A helical minibinder against a DUF2267 domain-containing protein

The starting design was an 85-residue minibinder that rested its second and fourth helices against a largely helical, mostly nonpolar surface of a DUF2267 domain-containing protein from Ohtaekwangia sp. All structures and effects on binding described here came from computational prediction, not from laboratory measurement.

Target sequence: MFEAHEVEARKFVGQVAAEMNQPEDHQTVMRVMTSVFHAIRDVITVEESLHLIAQLPLYIKGLYVTEWHLGEKKKMKDKDDFIESLLLKNDKTGALDFGTDEKALTRTKAVIKVLKRKVSPGLIEKLIAQFPADLKDLWYEDAVAGSPAKSIL

Starting design: SISEYLAKEARPLIKMIAKQSNPKKSSKKAGSLLLLIIILYREDISYLNEFQKSLEEIASKTKRKDNKKRIEFIIKVIKLLKKMQ

A model of the two together, with the target as the first chain:
Amino acid sequence: MFEAHEVEARKFVGQVAAEMNQPEDHQTVMRVMTSVFHAIRDVITVEESLHLIAQLPLYIKGLYVTEWHLGEKKKMKDKDDFIESLLLKNDKTGALDFGTDEKALTRTKAVIKVLKRKVSPGLIEKLIAQFPADLKDLWYEDAVAGSPAKSIL
Amino acid sequence: SISEYLAKEARPLIKMIAKQSNPKKSSKKAGSLLLLIIILYREDISYLNEFQKSLEEIASKTKRKDNKKRIEFIIKVIKLLKKMQ
């Protein structure tokens, strides 16, 4: 019972590690995942967070719910707001984990890509609907023609 | 039962959140309680009725603003989980 939950959680973490190109550094992966989950949690309603948690492995649910509180949420409008949110989730490591716009957005997309594999498409659509327009592309793999160095493809 | 075992773990957390002076430890206990509530909601909703009543009582007696806010958030989560049934 608990062993099956552990296996499922290790698989999730391993998939994020692979998407981040950091298969050996699970401590960084766990910090990044937690910060990204908490930033998503700040955008969506508590109701949708509960629906999301229901589809996550037990240990990953545990990461999601840490430090969850009633607070007036700052309205996020754009990627700069979201990146600021990521940086603030851990005052000791935020700059290391998300210190450039490219790193912050790339790592966010890595977590979301794995999340989309785990969570039902219907729920993913509901989460995207709660994201502001500038942030919706975090949920899609889009390549920008004419900027090969910036394309993660 | 496994549900009653988890409920036995949850009950002291309710009291500890209200009394904890260290915000980081209080927040950690609140996270643990939230996780147990989310597990128990799927097992037997009657535990949520018990916990809501206990949390509402303790919230009325809790003077630390941050602990009171954590307790009130947990109550909100319980109410939402009941509606999702």

On binder helix 2, L34 lay against target V65 and W68, L35 against K61 and G62, I38 against I53, and I39 against L58. On helix 4, F73 met target V46, W68, H69 and L70, while V77, L80, L81 and M84 gathered around target L50. Binder I2 touched target M1. Each variant carried one change to the best design so far, called the parent.

L81R appeared highly detrimental to predicted binding. The leucine had rested on target L50, which the arginine only grazed. The whole binder shifted: its I39 and L40 found new contacts, while its L34 lost target W68 and its L35 lost target K61 and G62. A long, charged side chain was probably hard to accommodate beside this nonpolar patch.

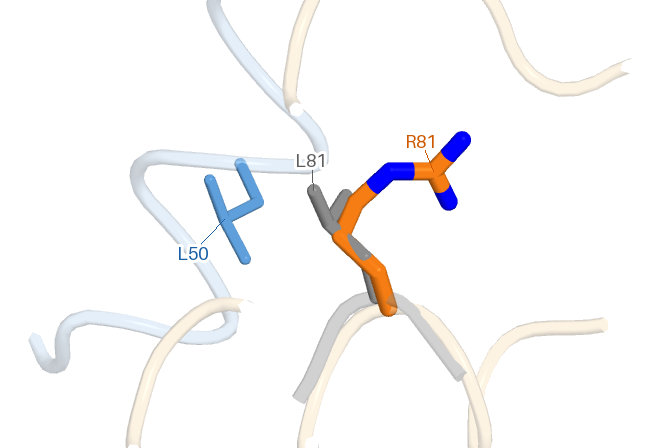
L81R beside target L50, with the old side chain in gray, the new one in orange and target residues in blue. In every panel, a dashed line is a polar contact in that particular model; some don't hold up in repeat predictions, and the text doesn't count them.

In comparison to the parent, the binder carrying L35I showed a large loss of predicted affinity. The isoleucine kept the leucine's contacts with target K61 and G62 and added V65, so lost contacts were not the explanation. Isoleucine branches at the beta carbon, next to the backbone, and may have fitted less well against the shallow surface that a glycine leaves on a helix.

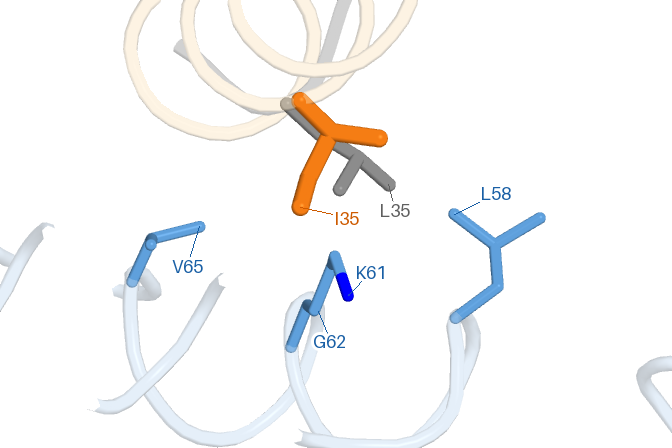
L35I with target L58, K61, G62 and V65.

Within helix 4, the L81I change decreased the computed affinity. The isoleucine made only marginal contact with target L50, where the leucine had packed. Since the two are isomers, the difference presumably lay in shape.

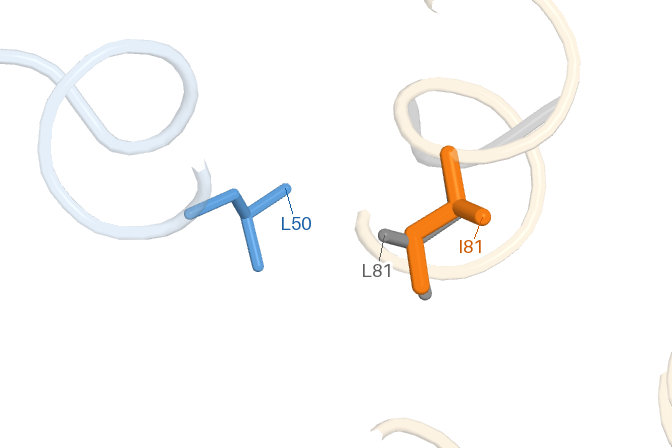
L81I beside target L50.

L81V amounted to a major downgrade to modelled binding. The smaller valine still met target L50, and binder I38 gained a contact with target K61, so the contacts did not account for the loss. Touching L50 was evidently not all that position 81 required.

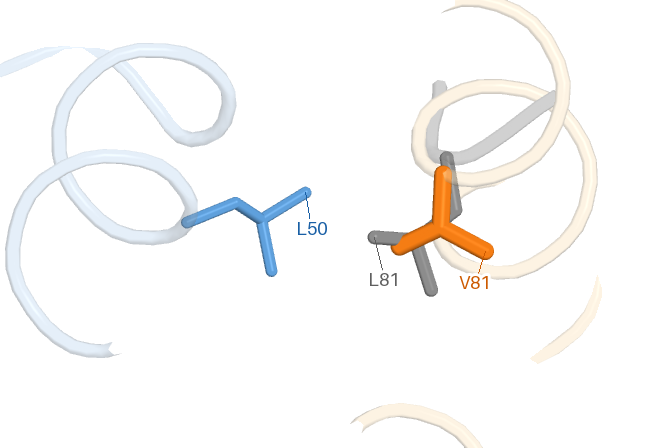
L81V beside target L50.

For the M84A variant, predicted binding deteriorated sharply. The methionine, near the end of the binder, had lain across target L50 and H51, whereas the alanine made no lasting contact. A lone methyl group was probably too short to cover these residues.

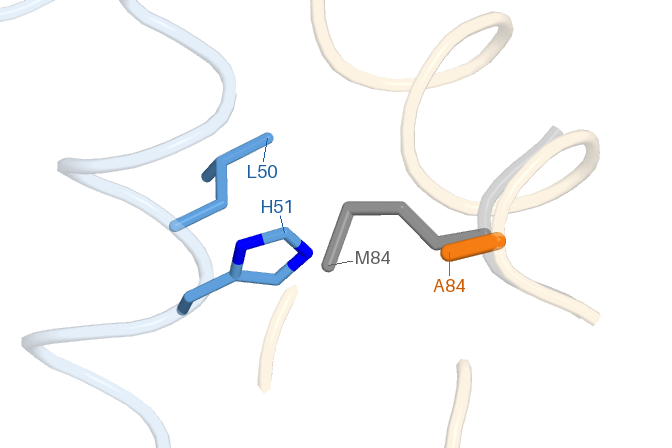
M84A with target L50 and H51.

Versus the parent, L35A was predicted to bind far worse. The leucine had covered target K61 and G62, and with alanine the complex could no longer be placed with confidence. Because glycine offers no side chain, the binder presumably had to supply the bulk here, and the isoleucine result suggested that its shape mattered too.

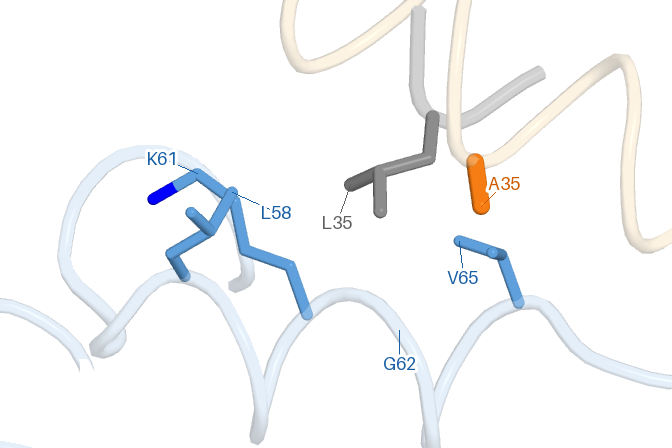
L35A with target L58, K61, G62 and V65.

I2H appeared inconsequential for predicted binding. The histidine touched target M1 just as the isoleucine had, and binder I38 picked up target K61. This contact between two chain ends seemed to ask little of the side chain. The starting design remained the parent.

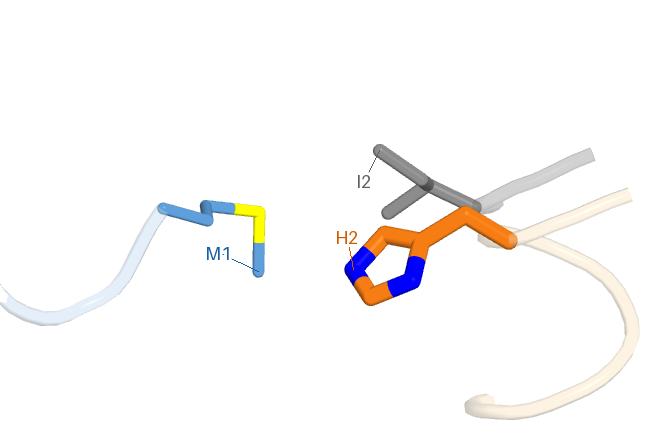
I2H beside target M1.

In comparison to the parent, the binder carrying A30M showed a large gain in predicted affinity. The alanine on helix 2 had made no stable contact, but the methionine reached W68 and L70 in a loop of the target. Binder R70 also came to rest on target L70, while binder L34 loosened from target W68 and binder F73 left target H69. A flexible, nonpolar side chain suits an indole ring and a leucine, and covering them probably outweighed those losses. A30M was carried forward into the new parent.

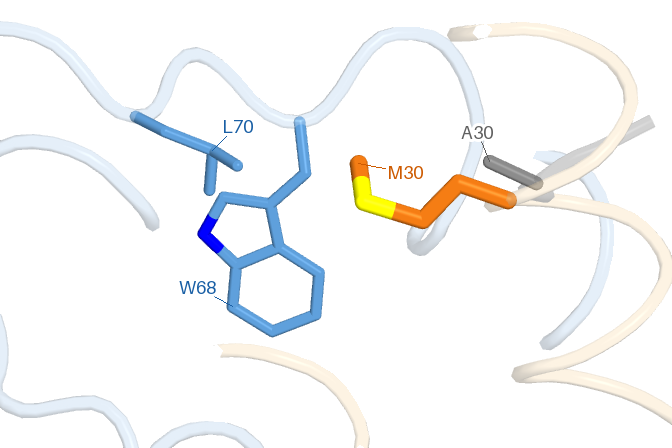
A30M with target W68 and L70.

The L34I change greatly decreased the binder's computed affinity. The parent's leucine only brushed target V65 and W68, whereas the isoleucine packed against both, and binder S27 gained target E67. The added contacts left the result unexplained, although a beta-branched residue may have sat less comfortably in the helix.

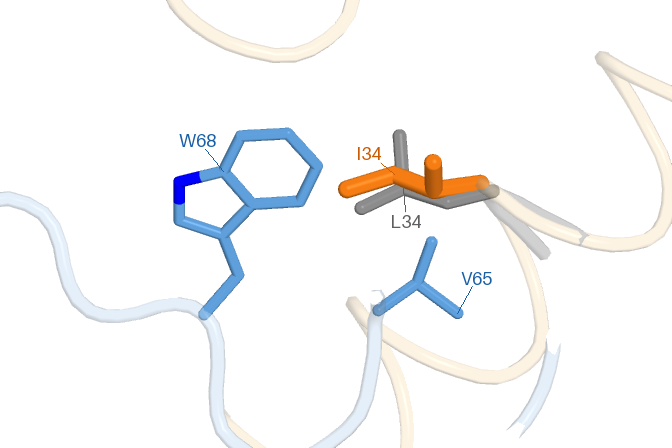
L34I with target V65 and W68.

E43D proved a neutral change for modelled binding. Neither the glutamate nor the aspartate held a contact with the target, so shortening this helix 2 side chain while keeping its charge probably left the interface undisturbed. The change was not retained.

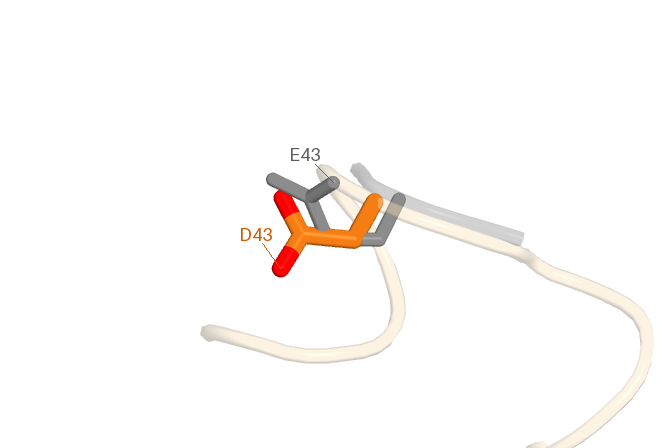
E43D, with no target residue near enough to be drawn.

For the G31S variant, predicted binding improved. The glycine had hardly touched target V65, while the serine formed hydrogen bonds to the backbone of target V65 and E67. Where a helix gives way to a loop, as the target's did here, backbone groups are often left without partners, and a small hydroxyl can satisfy them without crowding. G31S joined A30M in the parent.

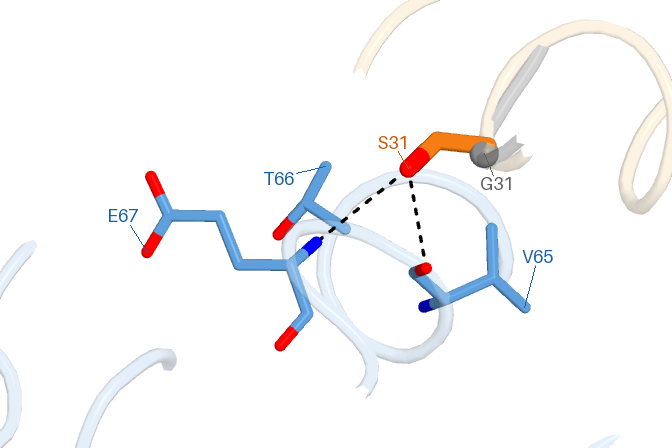
G31S with target V65, T66 and E67.

Versus this parent, V77L was expected to bind much worse. The valine had contacted target L50, and the leucine reached V46 as well. Elsewhere, binder L34 regained target W68, but binder M30 lost target L70 and binder K76 lost a contact the parent had made with target V46. The extra bulk may have nudged neighboring side chains away from their partners.

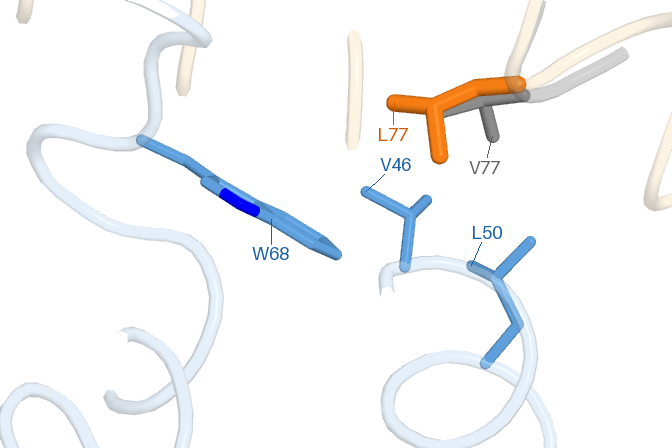
V77L with target V46, L50 and W68.

P12E appeared strongly detrimental to computed binding. Neither residue at this helix 1 position held a contact with the target. Nevertheless, binder M30 lost target W68 and L70, binder S31 lost its hydrogen bond to target V65, and binder L34 settled back onto W68. Proline constrains the backbone, and its removal may have altered how helix 1 supported helix 2.

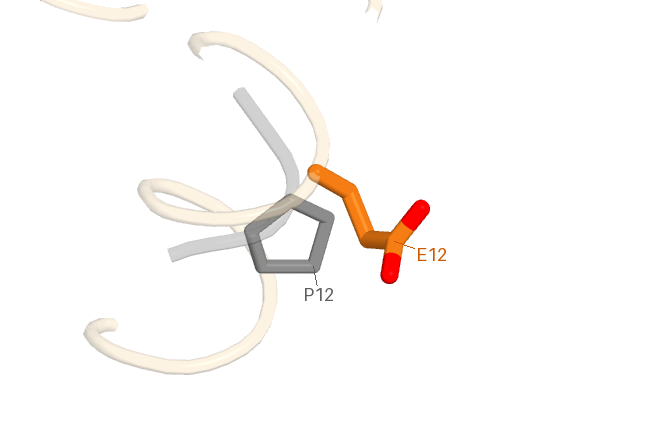
P12E, with no target residue close enough to be shown.

In comparison to the parent, the binder carrying L80Q showed a steep loss of predicted affinity. The leucine had spanned target V46, E47 and L50, and the glutamine kept only L50. A polar amide was probably a poor replacement on a patch flanked by two aliphatic side chains.

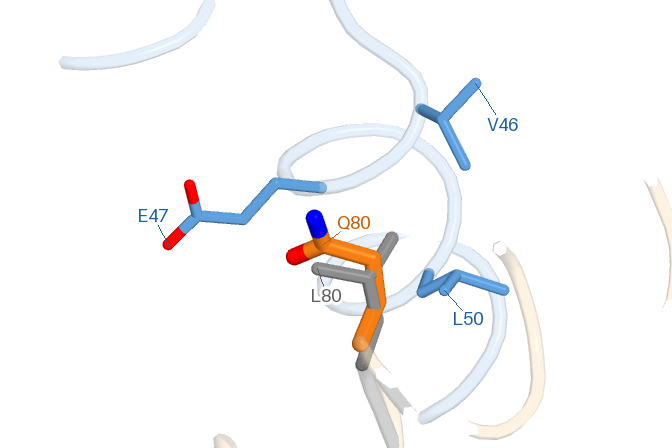
L80Q with target V46, E47 and L50.

Within the binder, the M84Q change markedly decreased the modelled affinity. The glutamine stayed against target H51 and formed a hydrogen bond to it, but gave up the methionine's contact with L50. Binder I38 gained target K61, and binder K76 lost target V46. As with alanine, L50 lost its partner at this position, and the hydrogen bond apparently did not compensate.

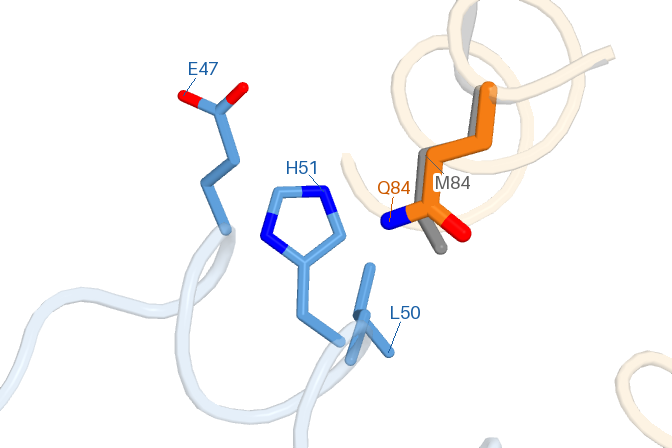
M84Q with target E47, L50 and H51.

L81M amounted to a severe downgrade to predicted binding. The methionine only skimmed target L50, where the leucine had packed, and binder K76 lost target V46. Arginine, isoleucine, valine and methionine had all fared worse here, whether or not they kept the L50 contact. This suggested a need for leucine's particular shape, perhaps for packing within the binder as well as against the target.

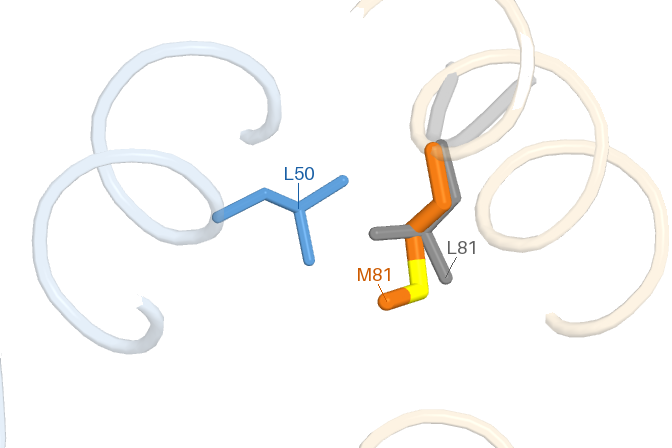
L81M beside target L50.

The best design overall was A30M/G31S, which had a confidently modelled interface and was predicted to bind far better than the starting design.

Final design: SISEYLAKEARPLIKMIAKQSNPKKSSKKMSSLLLLIIILYREDISYLNEFQKSLEEIASKTKRKDNKKRIEFIIKVIKLLKKMQ

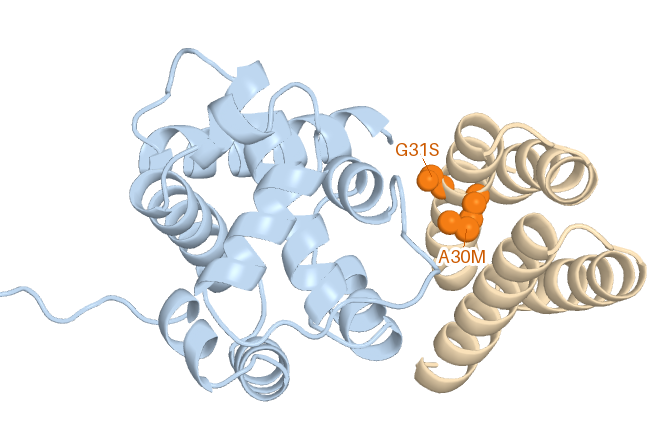
The final complex, with the target in pale blue, the binder in pale orange and the side chains changed from the start as orange spheres.

The predictions favored a closely fitted nonpolar surface around target L50, made of valine at binder position 77, leucines at 80 and 81, and methionine at 84. On helix 2 they favored leucine at 34, leucine at 35 over target K61 and G62, a long nonpolar side chain at 30 to reach target W68 and L70, and a small hydroxyl at 31 to bond with the backbone of target V65 and E67. Binder I38, I39, R70, F73 and K76 also made contacts, and binder R42 bonded to the backbone of target A54 despite lying near the like charge of target K61, but none of these was varied.

Binder positions 2 and 43 tolerated the one change tried at each. The predictions disfavored polar or charged residues around target L50, truncation at binder positions 35 or 84, extra bulk at 77, beta-branched replacements for the leucines at 34, 35 and 81, and glutamate in place of the proline at 12. Both predicted gains came from giving a small, underused residue a side chain suited to the nearby target surface, whereas every change to an established contact on helix 2 or 4 was predicted to weaken binding.